The starting design is an antibody Fv that sits against the bacterial transcription termination/antitermination protein NusG, mainly through its light chain. All structures and binding outcomes here are computational estimates, and none has been measured.

Target: MNENVQDNVPDEVPASDAGAPAQDAAPLSVPVSNKRWYVVHVYSGMEKSVMRALTERIERAGMSEQFGQILVPTEEVVEVKNGSKSVTERRFFPGYVLVEMEMTDETWHLVKNTSKVTGFIGGKSNKPTPIPAREIDKIMQQVQEGVEKPRPKVLYEVGEQVRIKEGPFTDFNGNVEEVNYEKSKVRVTVTIFGRATPVELEFGQVEKV

Starting design: VH: EVQLVESGGGLIQPGGSLRLSCAASGLTVSSNDMHWVRQAPGKGLEWVSVLQSGGSTAYADSVKGRFTISRNNSKNTLYLQMNSLRAEDTAIYYCARLTFKGFDSWGQGTLVTVSS VL: DIQMTQSPSSVSASVGDRVTITCRASQGIFLHLAWYQQKPGKAPQLLIYAAFASGSGVPPRFSGSGSGTDFTLTITSLQPEDFASYYCQQDLDPNPITFGGGTKVEIK

Binder residues carry H: for the heavy chain or L: for the light chain, and unprefixed residues belong to NusG. Numbering runs sequentially along each chain.

In CDR-L1, L:Phe30 lies among Pro73, Phe93, Tyr96, Leu98 and Ile139, with L:Leu31, L:His32 and the CDR-L3 residue L:Leu92 around the same hydrophobic patch. L:Phe52 covers a second patch around Val39 and Ile131, while H:Phe100, L:Tyr49 and L:Ala50 meet at Ile121. Hydrogen bonds join L:His32 to the Pro94 backbone, L:Tyr49 to the Gly122 backbone, and L:Ser67 to Gln142. Each variant is made from the best design so far, called the reference, and compared with it.

The first change, L:Q27W, replaces a CDR-L1 glutamine that has no consistent contact with NusG. Predicted affinity increases, and this variant becomes the reference. The tryptophan rests against Arg91 and Pro150, the pose shifts, and the L:Ser67 backbone gains a hydrogen bond to Lys138. An indole offers a broad face to arginine and proline side chains, so it probably helps by extending the interface.

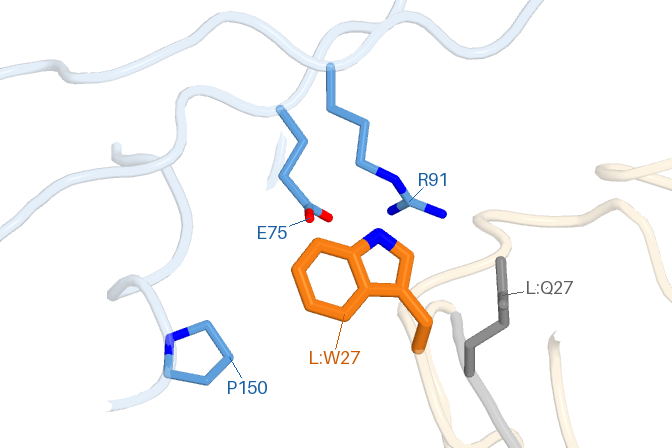
L:Q27W is shown near Glu75, Arg91 and Pro150, with the old side chain gray, the new one orange and target residues blue. Here and below, any dashes link polar atoms that lie close in one sampled model; the discussion ignores those that don't recur across predictions.

L:I29N alters a residue in the same loop that only grazes Phe93. Predicted binding is greatly reduced. The variant cannot be placed confidently on NusG, and so slight a contact does not explain the loss. The isoleucine may support the shape of CDR-L1 in a way that polar asparagine cannot.

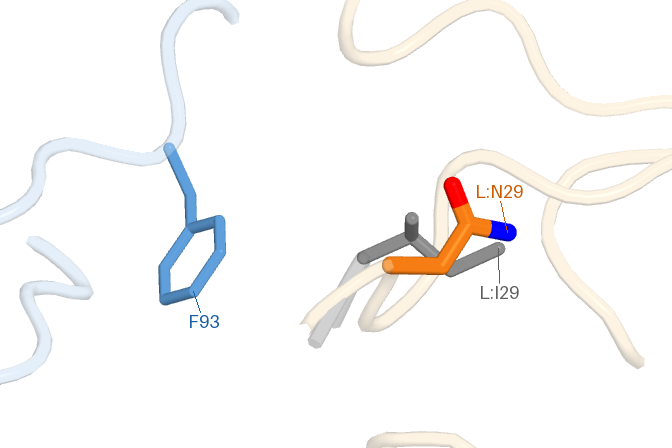
L:I29N is shown beside Phe93, with the variant laid onto the reference pose.

In CDR-H3, H:F100Y adds a hydroxyl to a ring that lies against His41 and Ile121. Predicted binding is essentially unchanged, and the reference keeps phenylalanine. Tyrosine retains both contacts and also reaches Thr118, which suggests that the shared ring does the useful work.

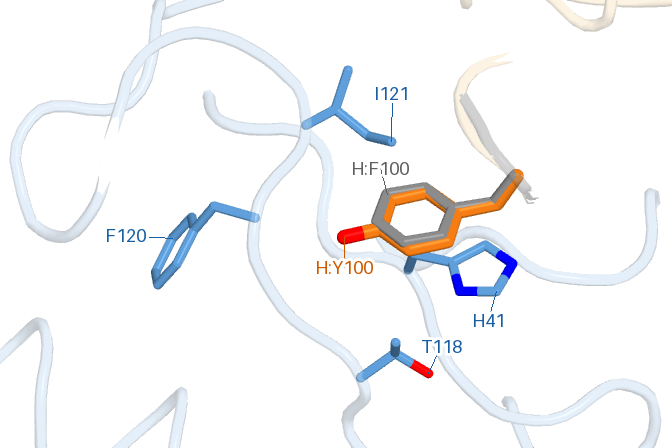
H:F100Y is shown with His41, Thr118, Phe120 and Ile121, with the reference laid onto the variant's pose.

L:W27K/L:F30N/L:A53K changes the tryptophan on Arg91 and Pro150, the phenylalanine in the Phe93 patch, and an alanine that brushes Ile121 and Gly122. Predicted affinity decreases sharply, so none of these changes is kept. No reliable pose emerges. Lysine near Arg91 and an amide among hydrophobic side chains both look unfavorable, but the three effects cannot be separated.

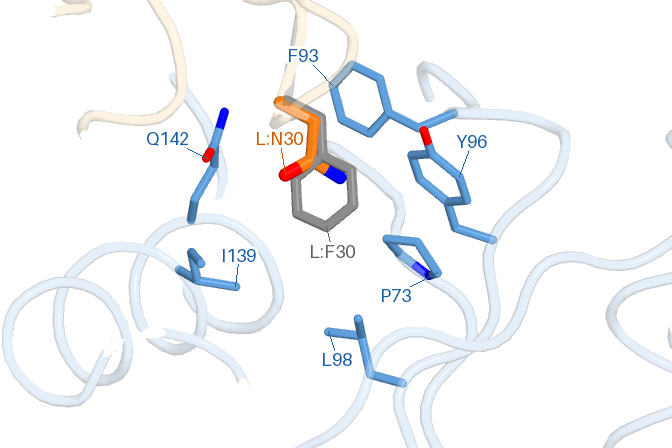
L:F30N, laid onto the reference pose, is shown among Pro73, Phe93, Tyr96, Leu98, Ile139 and Gln142.

L:F30L alone puts an aliphatic side chain in place of the ring touching Pro73, Phe93, Tyr96, Leu98 and Ile139. The result is a large decrease in predicted affinity, with no dependable pose. Hydrophobicity by itself appears insufficient here. Leucine is shorter and branched, and probably cannot fill the site or meet Phe93 and Tyr96 as a flat aromatic ring does.

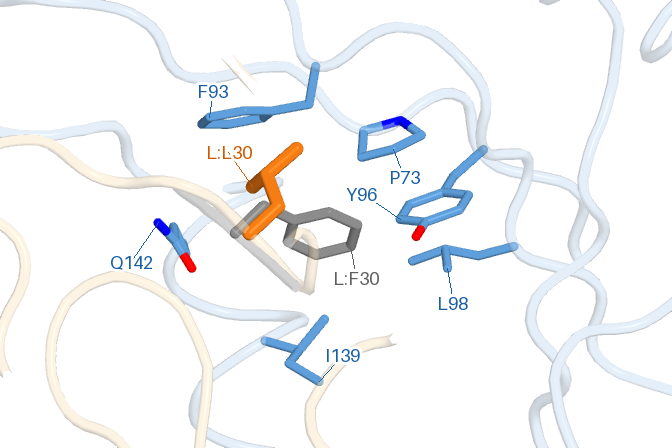
L:F30L, laid onto the reference pose, is shown with Pro73, Phe93, Tyr96, Leu98, Ile139 and Gln142.

H:F100G removes the side chain that spans His41 and Ile121. Predicted binding is strongly reduced, and the placement of the Fv becomes uncertain. Glycine leaves nothing to cover this surface and may also make CDR-H3 more flexible.

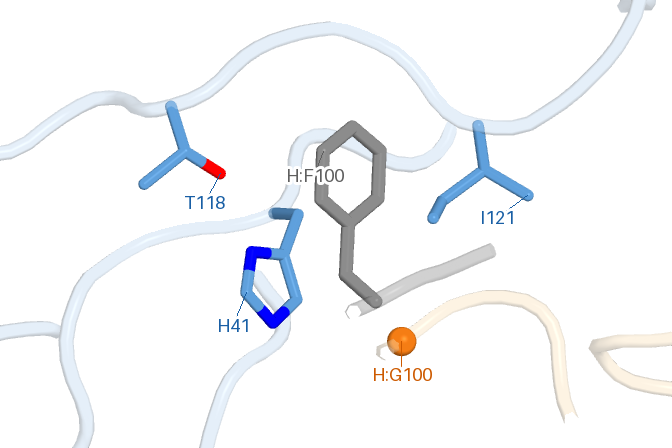
H:F100G is shown with His41, Thr118 and Ile121.

L:A50F enlarges a CDR-L2 residue that lightly touches Tyr96 and Ile121 in the reference. Predicted affinity decreases steeply, so alanine stays. There is no trustworthy pose to inspect, but crowding is a plausible cause. A small residue with little contact does not necessarily have empty space beside it.

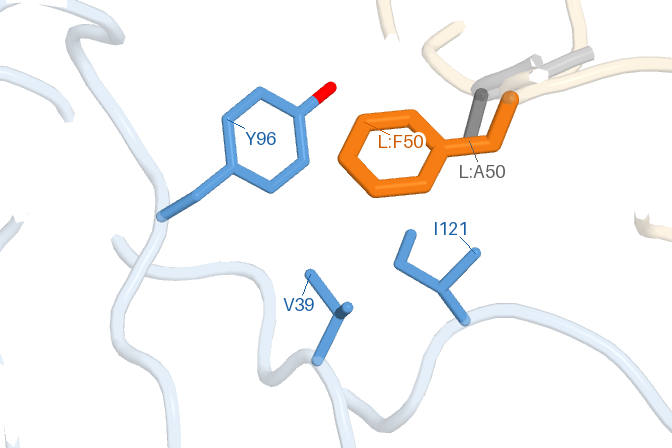
L:A50F is shown with Val39, Tyr96 and Ile121.

Nearby, L:F52Y adds a hydroxyl to the ring now resting on Val39, Thr129 and Pro132. Predicted binding is improved, and the change joins L:Q27W in the reference. Tyrosine keeps those partners and adds Ile121, Pro130 and Ile131. Wider coverage of this patch is the likely benefit, since no new hydrogen bond appears.

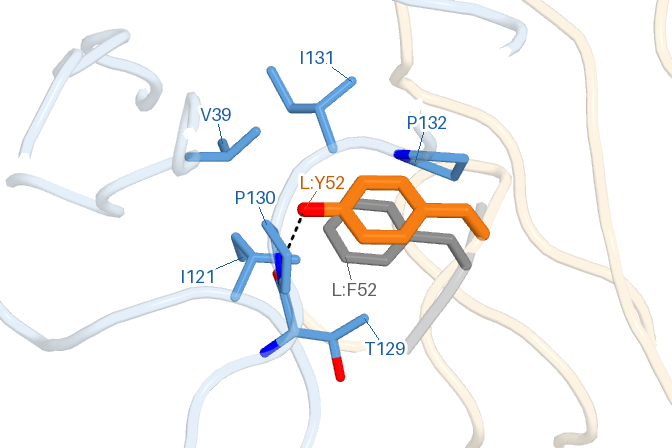
L:F52Y is shown with Val39, Ile121, Thr129, Pro130, Ile131 and Pro132.

L:Y52F/L:D93L/L:N95D returns that tyrosine to phenylalanine and changes two CDR-L3 residues that lack steady target contacts. Predicted affinity increases, and all three changes pass into the new reference. L:Phe52 touches Val39, Thr129 and Ile131, L:Leu93 just reaches Pro94, and L:Asp95 has no regular partner. Elsewhere, L:Ser67 gains backbone and side-chain hydrogen bonds to Glu135.

This variant differs from the earlier L:Q27W reference only in the two CDR-L3 changes, so that pair appears useful, although neither can be credited alone. Their sparse contacts explain little, and they may act by adjusting how the light chain sits.

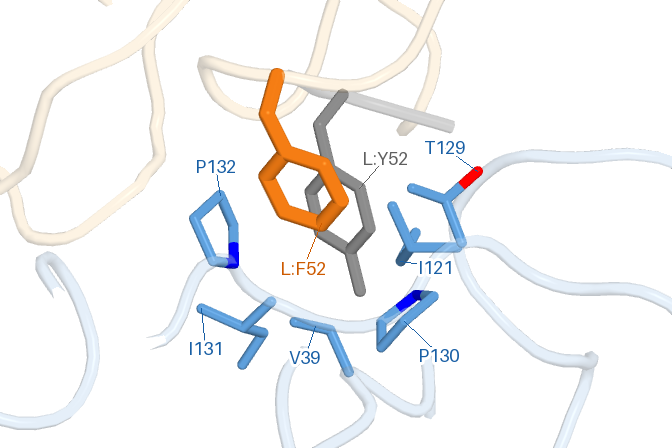
L:Y52F is shown with Val39, Ile121, Thr129, Pro130, Ile131 and Pro132.

H:F100P puts proline in place of the aromatic ring on His41 and Ile121. Predicted binding is reduced, and the reference stands. Proline keeps His41 but loses Ile121, and both hydrogen bonds from L:Ser67 to Glu135 disappear. Its compact ring seems too short to span the site, with effects that may extend to the light chain.

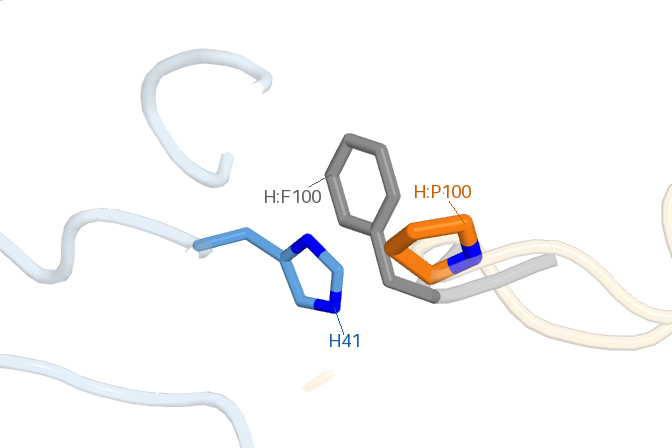
H:F100P is shown beside His41, with the reference laid onto the variant's pose.

H:F100N replaces the same ring between His41 and Ile121 with a small amide. Predicted affinity decreases. Asparagine also contacts only His41, and the L:Ser67 bonds to Glu135 are again lost. L:Phe30 gains Val143 and L:Ser67 bonds to Gln142, apparently without making up the difference. Taken together, the single changes at this position suggest that it needs a side chain large enough to reach Ile121, as both aromatics are.

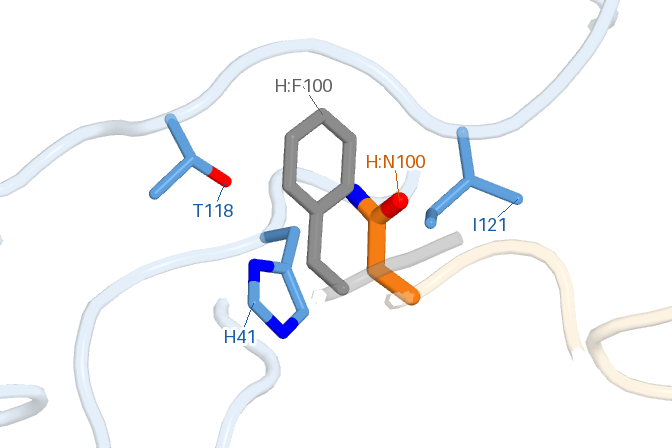
H:F100N is shown with His41, Thr118 and Ile121.

H:V29I/H:F100P/L:F52Y changes a CDR-H1 valine with no stable target contact, the ring on His41 and Ile121, and the ring on Val39, Thr129 and Ile131. Predicted binding is greatly reduced, and the variant is set aside. H:Ile29 finds no steady partner, H:Pro100 touches only His41, and the L:Ser67 bonds to Glu135 are lost, even as L:Tyr52 adds Pro130 and Pro132 and L:Phe30 adds Val143. Proline probably contributes, but the contacts do not explain why the loss exceeds that from proline alone.

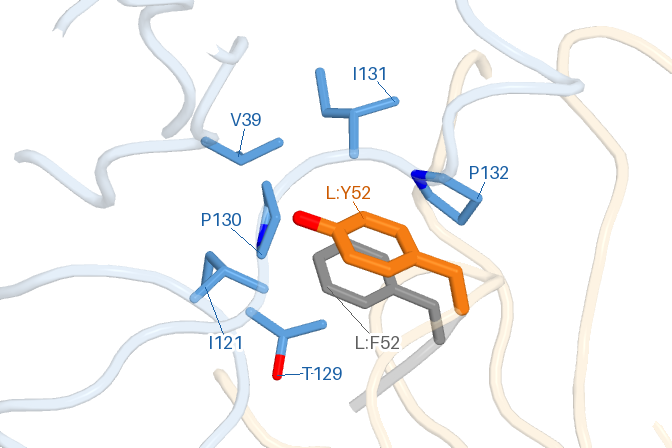
L:F52Y is shown among Val39, Ile121, Thr129, Pro130, Ile131 and Pro132.

L:G28D/L:H32D/L:A53H alters three light-chain contacts. The backbone of L:Gly28 hydrogen-bonds to Arg91, L:His32 bonds to the Pro94 backbone while leaning on Tyr96, and L:Ala53 skims Ile121 and Gly122. Predicted affinity decreases sharply, leaving the reference as it is. The variant has no credible pose. Charged aspartate cannot donate the hydrogen bond that histidine does, and the other two changes add bulk where space may be tight, so any of them could be responsible.

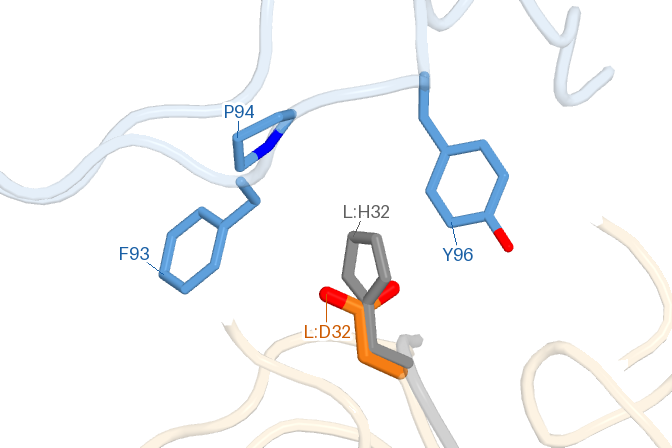
L:H32D, laid onto the reference pose, is shown with Phe93, Pro94 and Tyr96.

H:F100Y/L:F52P/L:L93D changes the ring on His41 and Ile121, the ring on Val39, Thr129 and Ile131, and the leucine at the edge of Pro94. Predicted binding is much reduced, and the complex cannot be modelled with confidence. Because H:F100Y was neutral in an earlier reference, suspicion falls on the light chain. Proline removes an aromatic surface and may distort CDR-L2, while aspartate undoes half of the CDR-L3 pair, but neither effect is isolated.

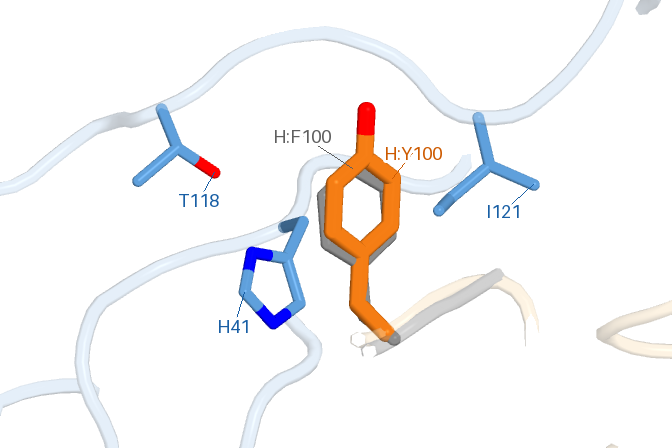
H:F100Y, laid onto the reference pose, is shown with His41, Thr118 and Ile121.

The best design overall is therefore L:Q27W/L:D93L/L:N95D. Its predicted binding is greatly improved over the start, and its interface is modelled with confidence.

Final design: VH: EVQLVESGGGLIQPGGSLRLSCAASGLTVSSNDMHWVRQAPGKGLEWVSVLQSGGSTAYADSVKGRFTISRNNSKNTLYLQMNSLRAEDTAIYYCARLTFKGFDSWGQGTLVTVSS VL: DIQMTQSPSSVSASVGDRVTITCRASWGIFLHLAWYQQKPGKAPQLLIYAAFASGSGVPPRFSGSGSGTDFTLTITSLQPEDFASYYCQQDLLPDPITFGGGTKVEIK

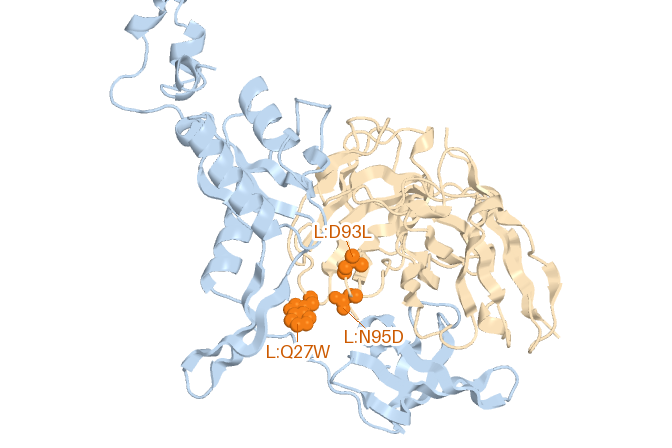
The whole final complex is shown with NusG pale blue, the binder pale orange and side chains that differ from the start as orange spheres.

Against this face of NusG, the predictions favor aromatic side chains on several neighboring patches. They favor phenylalanine at L:30 against Phe93 and Tyr96, and tryptophan at L:27 against Arg91, Lys149 and Pro150. Phenylalanine or tyrosine suits H:100, spanning His41 and Ile121. Either also fits at L:52 over Val39, Thr129 and Ile131, where tyrosine does better as a single change.

Around these rings, the favored design keeps hydrogen bonds from L:Gly28 to Arg91, L:His32 to Pro94, L:Tyr49 to Gly122, and L:Gly66 and L:Ser67 to Glu135. It also carries L:Leu93 and L:Asp95 as a pair. The predictions argue against shrinking the rings at L:30 or H:100, putting a bulky ring in place of L:Ala50, or exchanging L:Ile29 for a polar residue such as asparagine, even though those last two positions make little contact with the target.